# Replacements in a minibinder against CheW

An exposed methionine marks this site on the chemotaxis protein CheW from Photobacterium. It sits in a helical segment beside strands that mix valines with charged residues.

Target sequence: MKPEKIEDANSANEQIQWVTFNLENEIYGINVMDIQEVLRLSEIADVPGAPDFVMGIINLRGKVVTVIDTRKCFNLDSATITDNSRIMIVESADNVLGLLVDSVAEVIYLNRSQIDRAPKVGADENTMLIEGVAKLDDNIIILCNIENLLAKDEYKELTNLE

Starting minibinder: SKERKEIARKLREEATALAVLAYRGVRELKKDGKLSEDAIEDFIKLYGEVKKEFNLTEEQLFLIAKGKMNPEAKEVYLELAEKYREWVKENQ

Modelled complex:
């Protein structure tokens, strides 16, 4: 029996587990370790005067959590809520946020070699929302860095709502 | 049928949600050395709801969820499932 090297090799097998979710007809992934939980749709309370990327707020175990229209983060048309809609609870830039997504699909396993990282061009913080892409079967999965979900001024706007 | 496919899809989505909670537990154990009360309560609630809604045994649900978890997450899932069984006994 091999000692610690086997554990490091297996855990450092460079496999990262990603939760996949859908926005329109595209498949996205977020590192499973960045997600706190996935909620069934609940009533989202409107917040008058909130920015257009904010859907509203929910009550999560007595805590107020801001729910983001994730489609807006990717310059897509506003969300259409259905029975498949889910709210992924994440922590991004020291904020606990709900991400409204069209659906949540699977947990997939990717090695770093399966990821085509996005090339950097100039000032690249906005391009760093997308870390890269992976091919799974016949689908492209857009891999996201949750820390860059919103611009800095958008995070400041969330503080004003609190 | 379409109805069966839709039910299976919904169940797989709920199993993904349970796997996410197991991965949160992995993170908590590495950082804090223990599972938080929130992690246990969230799992117990969802686990019970999914089992009831889909009329599943614990074994059936694990067979559906296990492919979504690495070995560490499976260990946490099983620990959380034991917490669920303890909770059920205490509330009977």
């Amino acid at each position: 029996m091999k000692p610690e090297k086997i554990e490091d090799a297996n855990s450092a097998n460079e496999q990262i587990q990603w939760v996949t979710f859908n926005l329109e007809n595209e498949i996205y992934g977020i590192n499973v370790m960045d997600i706190q939980e996935v909620l069934r749709l609940s009533e989202i309370a409107d917040v008058p005067g909130a920015p257009d990327f904010v859907m509203g707020i929910i009550n999560l175990r007595g805590k107020v959590v801001t729910v983001i229209d994730t489609r807006k983060c990717f310059n897509l048309d506003s969300a259409t809520i259905t029975d498949n809609s889910r709210i992924m609870i994440v922590e991004s830039a020291d904020n606990v946020l709900g991400l409204l997504v069209d659906s949540v699909a699977e947990v997939i396993y990717l090695n770093r070699s399966q990821i085509d990282r996005a090339p950097k061009v100039g000032a690249d913080e906005n391009t760093m929302l997308i870390e890269g892409v992976a091919k799974l079967d016949d689908n492209i999965i857009i891999l996201c860095n949750i820390e860059n979900l919103l611009a800095k001024d958008e995070y400041k706007e969330l503080t004003n709502l609190e | 049928s379409k109805e069966r496919k839709e039910i299976a899809r919904k169940l797989r989505e709920e199993a993904t949600a349970l796997a996410v909670l197991a991965y949160r537990g992995v993170r908590e154990l590495k950082k804090d050395g223990k599972l938080s009360e929130d992690a246990i309560e969230d799992f117990i609630k969802l686990y019970g709801e999914v089992k009831k809604e889909f009329n599943l045994t614990e074994e059936q649900l694990f067979l559906i969820a296990k492919g979504k978890m690495n070995p560490e997450a499976k260990e946490v899932y099983l620990e959380l499932a034991e917490k669920y069984r303890e909770w059920v006994k205490e509330n009977q």

All structures here are predictions, and each outcome is computed from the modelled interface rather than measured.

The binder's first helix lies across the site, with Val20 against target Ile35, Glu37 and Val38, and Tyr23 against that methionine, Met33. Each mutant is compared with the working design, the best one so far.

## Glutamate 14 to alanine, aspartate 38 to asparagine

This pair ranks far lower, with no reliable binding pose. Binder Glu14 loses its salt bridges to target Arg40 and Arg86, while Asp38, in the second helix, only grazes target Arg61. Removing negative charge near arginines plausibly hurts, but neither replacement is isolated.

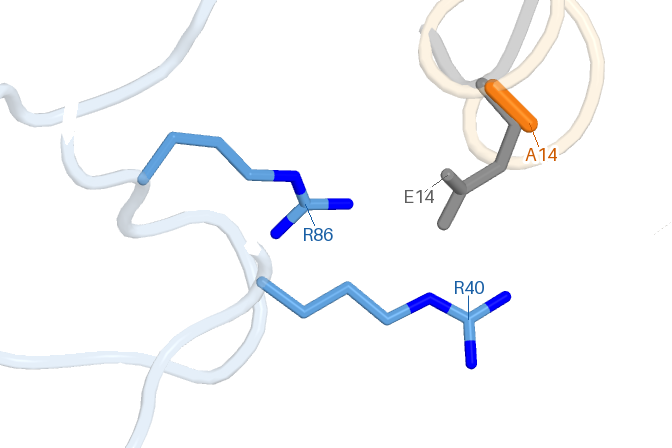
Glutamate 14 (gray) to alanine (orange), overlaid on the earlier pose, with target Arg40 and Arg86 in blue. Only one of the repeated predictions is pictured each time, with dashes for its possible hydrogen bonds; the text counts only contacts that most of the models share.

## Arginine 27 to alanine, glutamate 53 to phenylalanine

Computed binding goes down sharply. In the working design, Arg27 rests on target Met33 and hydrogen-bonds to its backbone and to Gln36, while binder Glu53 pairs with target Arg40. Neither new side chain can supply those polar bonds, and the mutant's placement is uncertain.

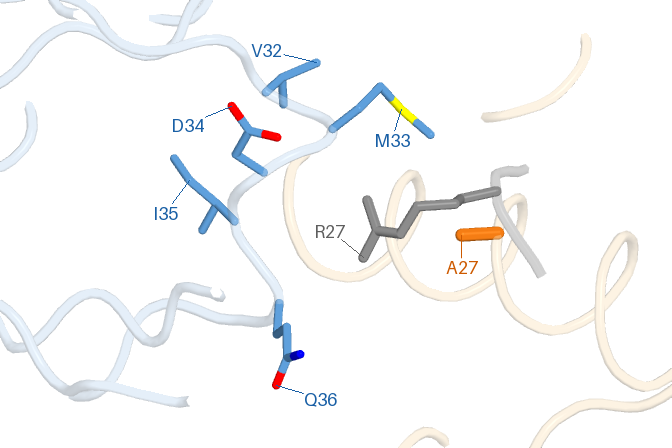
Arginine 27 to alanine, near target Met33 and Gln36.

## Threonine 16 to glutamate

This replacement is expected to reduce affinity greatly. Binder Thr16 hydrogen-bonds to the backbone of target Ala105 and touches Glu106. A longer, negative side chain probably crowds the strand and repels Glu106, though no dependable pose emerges to confirm it.

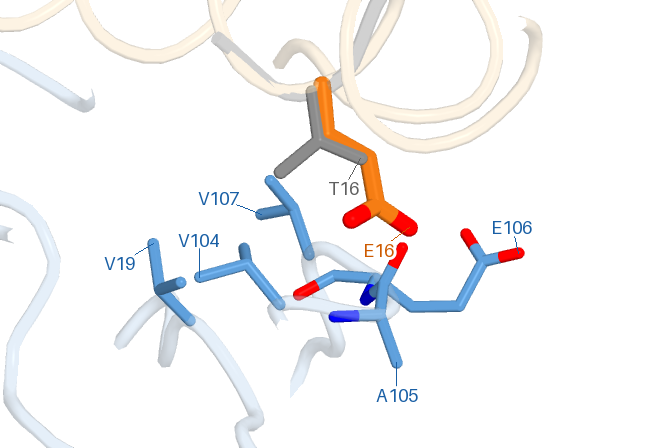
Threonine 16 to glutamate, overlaid on the earlier pose beside target Ala105 and Glu106.

## Arginine 27 to tyrosine

The mutant is far inferior by the score and cannot be placed confidently. A rigid ring seems a poor substitute for arginine's flexible reach to target Gln36 and the Met33 backbone.

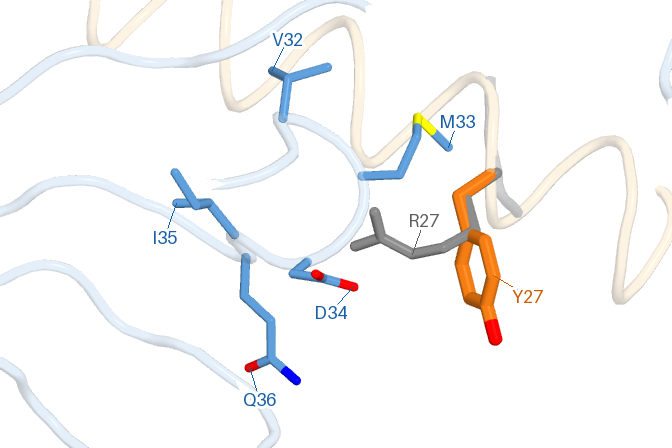
Arginine 27 to tyrosine, with target Met33, Ile35 and Gln36.

## Alanine 17 to serine, tyrosine 23 to methionine

Together these rank much lower, leaving the pose unresolved. Binder Ala17 just brushes target Val38, whereas Tyr23 lies against target Gln17, Val32 and Met33. Losing the broad ring, adding a hydroxyl beside a valine, or both could be responsible.

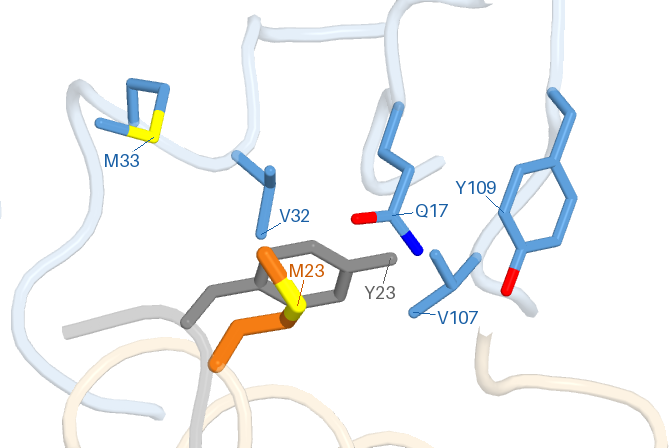
Tyrosine 23 to methionine, facing target Gln17, Val32 and Met33.

## Tyrosine 23 to glutamine

Computed binding goes down, and no trustworthy pose remains. Flexible, polar glutamine presumably covers target Val32 and Met33 less well than an aromatic ring does.

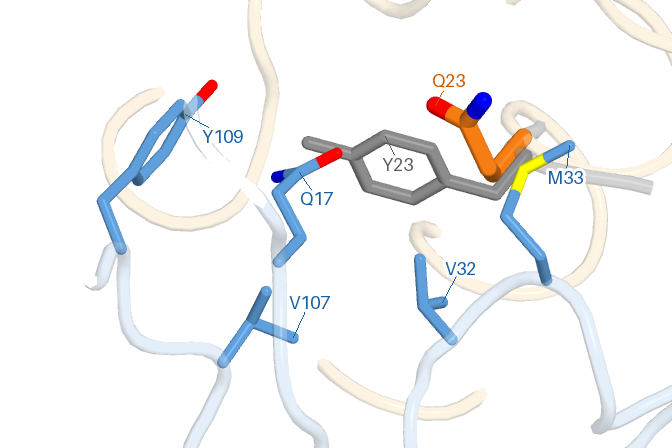
Tyrosine 23 to glutamine, beside target Gln17, Val32 and Met33.

## Glutamate 13 to aspartate, arginine 24 to asparagine

The pair is expected to reduce affinity severely. Binder Glu13 forms a salt bridge with target Arg86, and binder Arg24 with target Glu37, despite the like charge of target Arg61 nearby. Both shorter side chains may fail to reach, but the mutant's pose is too uncertain to tell.

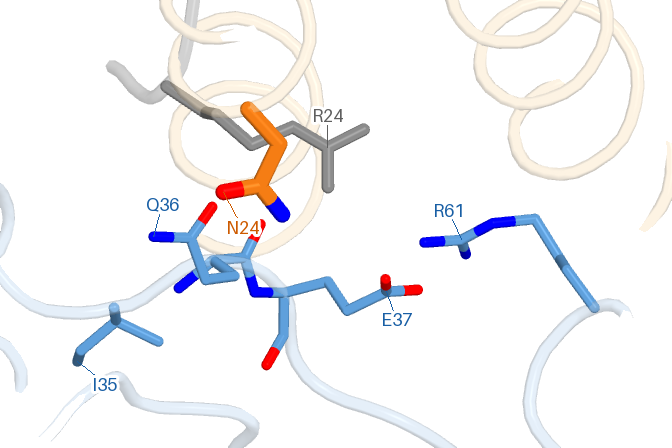
Arginine 24 to asparagine, overlaid on the earlier pose near target Gln36, Glu37 and Arg61.

## Alanine 8 to glutamate

This mutant ranks higher and becomes the working design. Neither residue at this first-helix position touches the target consistently, so contacts do not explain the gain.

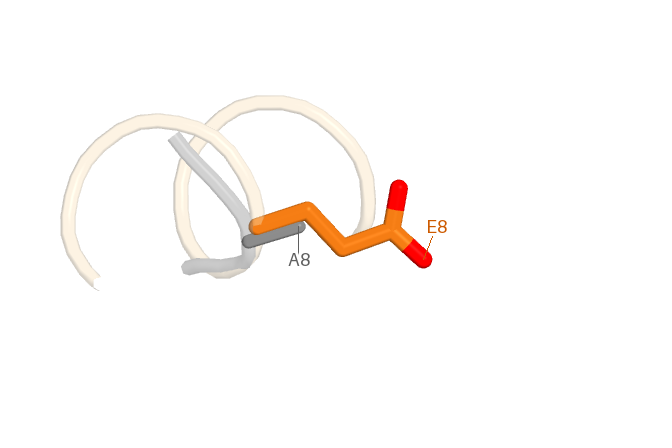
Alanine 8 to glutamate, with no target residue close enough to draw.

## Isoleucine 64 to histidine

Computed binding goes up, and His64 is carried forward. This third-helix position makes no lasting target contact before or after. Elsewhere, binder Glu49 loses a salt bridge to target Arg40, which leaves the improvement unexplained.

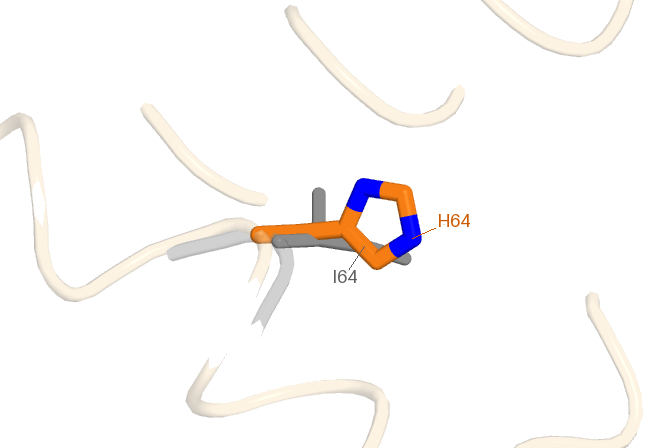
Isoleucine 64 to histidine, with no target residue in range.

## Leucine 63 to glutamine, lysine 68 to phenylalanine

The pair is superior by the score, and both third-helix replacements are kept. Position 63 has no steady partner on the target. Binder Lys68 pairs with target Glu106, touches Val107 and makes a backbone hydrogen bond to Tyr109; Phe68 instead lies against Glu106 and Val107.

Meanwhile, binder Glu49 regains its bridge to target Arg40, and binder Arg12 loses one to target Glu106. Ring packing may outweigh the lost polar bonds, but neither replacement can be credited alone.

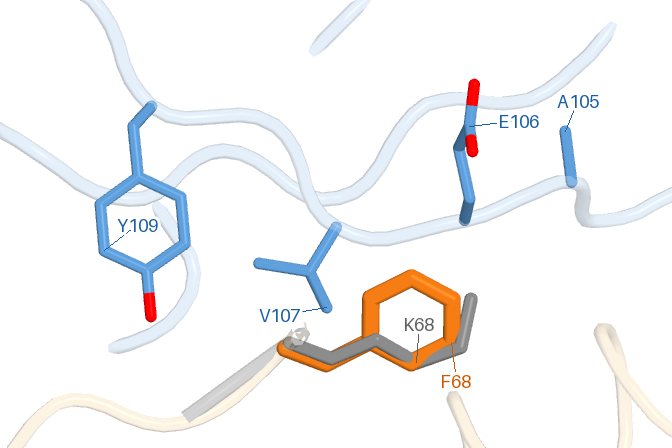
Lysine 68 to phenylalanine, with target Glu106, Val107 and Tyr109.

## Arginine 24 to proline

Computed binding goes down steeply, with no convincing pose. Proline gives up arginine's contact with target Gln36 and its bridge to Glu37. Lacking a backbone amide hydrogen, it probably also distorts the first helix.

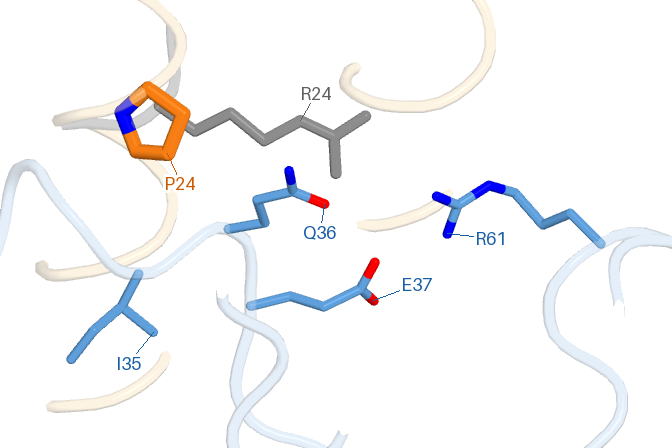
Arginine 24 to proline, overlaid on the earlier pose by target Gln36 and Glu37.

## Phenylalanine 68 to tyrosine

The mutant ranks about level, so Phe68 stays. Either ring rests on target Glu106 and Val107, suggesting that the hydroxyl adds little. Target Gln17 exchanges a hydrogen bond with binder Asn70 for one with binder Tyr23.

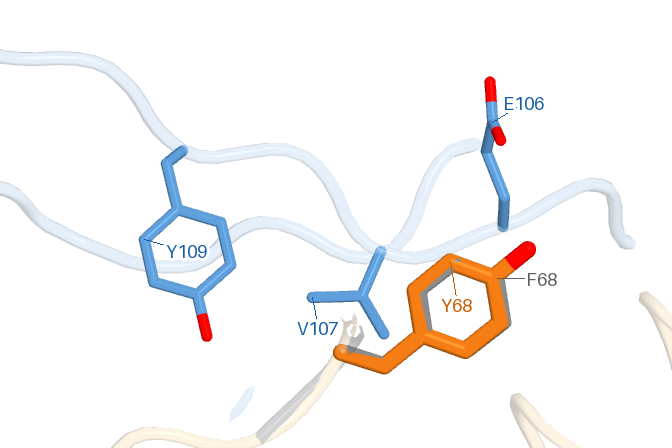
Phenylalanine 68 to tyrosine, beside target Glu106, Val107 and Tyr109.

## Arginine 12 to lysine, methionine 69 to tryptophan

This combination is inferior by the score and is dropped. Binder Lys12 keeps arginine's contact with target Glu106 and adds a salt bridge. In the binder's loop, Trp69 leans on target Ile108 and Tyr109, but Met69's backbone hydrogen bond to Tyr109 disappears.

Binder Phe68 also loses its packing, and Glu49 its bridge to target Arg40. The new contacts may cost more in displaced neighbours than they return.

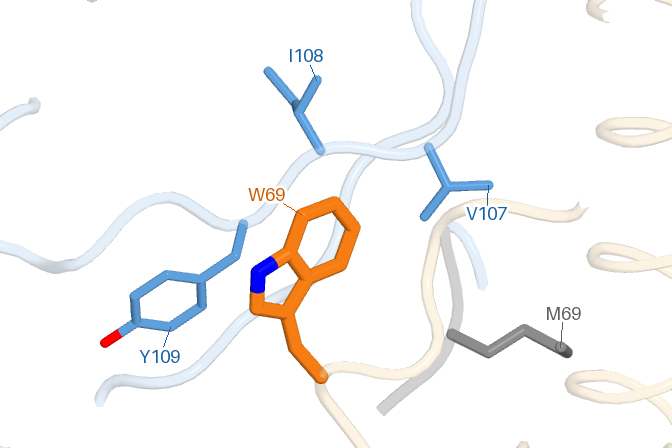
Methionine 69 to tryptophan, with the old binder overlaid on the new pose near target Ile108 and Tyr109.

## Threonine 16 to valine

Predicted affinity is essentially unchanged, and Thr16 remains. Valine loses the hydrogen bond to the target Ala105 backbone, keeps contact with Val19, Val104 and Glu106, and adds Val107. Binder Arg12 leaves Glu106 to bond with that backbone, while binder Asp38 loses a bridge to target Arg61. Given the glutamate result, a compact, uncharged shape seems to matter more than the hydroxyl.

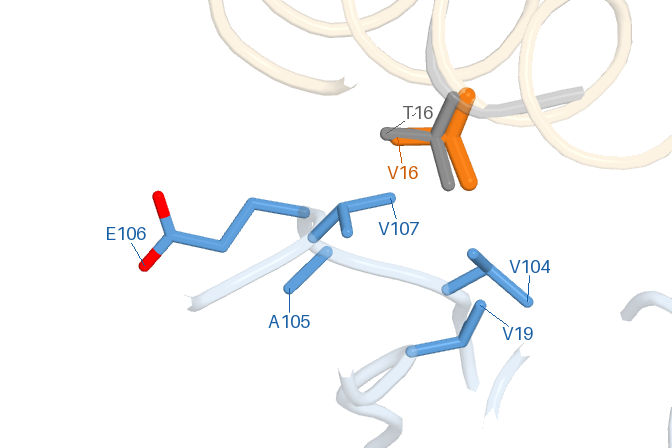
Threonine 16 to valine, among target Val19, Val104, Ala105 and Val107.

## Alanine 19 to proline

This mutant ranks far lower. Binder Ala19 only skims target Val107, and proline makes no steady contact. Binder Arg12 and Glu49 lose their contacts with target Glu106 and Arg40, respectively, perhaps because proline disturbs the first helix.

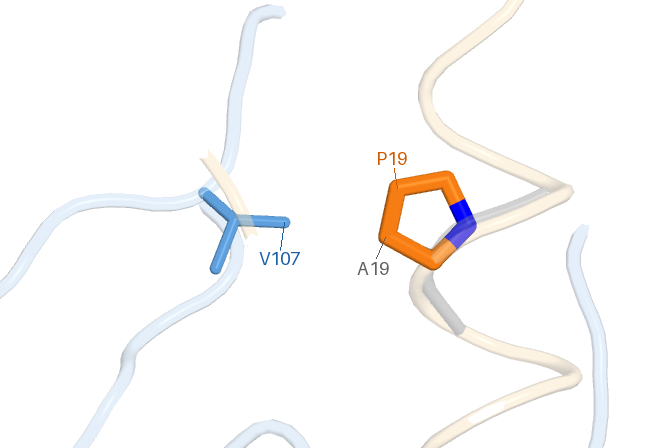
Alanine 19 to proline, near target Val107.

## The resulting design

The best design carries alanine 8 to glutamate, leucine 63 to glutamine, isoleucine 64 to histidine and lysine 68 to phenylalanine. It ranks far higher than the start, with a confidently predicted interface.

Final sequence: SKERKEIERKLREEATALAVLAYRGVRELKKDGKLSEDAIEDFIKLYGEVKKEFNLTEEQLFQHAKGFMNPEAKEVYLELAEKYREWVKENQ

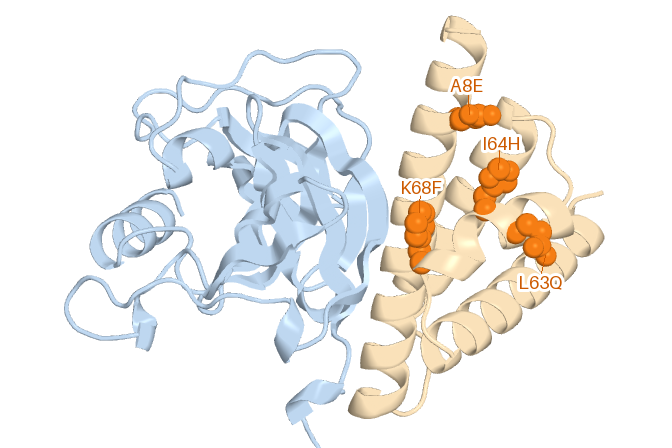
The final complex, with the target pale blue, the binder pale orange and the replaced side chains as orange spheres.

## What CheW wants from a binder

The predictions favor a first helix with a compact, uncharged residue at 16 and tyrosine at 23 against target Val32 and Met33. Between them, Val20 supplies nonpolar packing, though it is never varied.

Around this core, they favor long charged side chains: binder Arg24 for target Glu37, Arg27 for the target backbone near Met33, and acidic residues at 13, 14, 38, 42, 49 and 53 facing target Arg86, Arg40 and Arg61. Support for the acids comes only from contacts and paired replacements. At 68, phenylalanine and tyrosine suit target Glu106 and Val107 about equally, beside a loop whose backbone bonds to target Tyr109.

The predictions argue against proline in the first helix, glutamate at 16, shortening or neutralizing the charged contacts, and changes that dislodge Phe68. Positions without target contacts, such as 8 and 64, can still raise computed binding.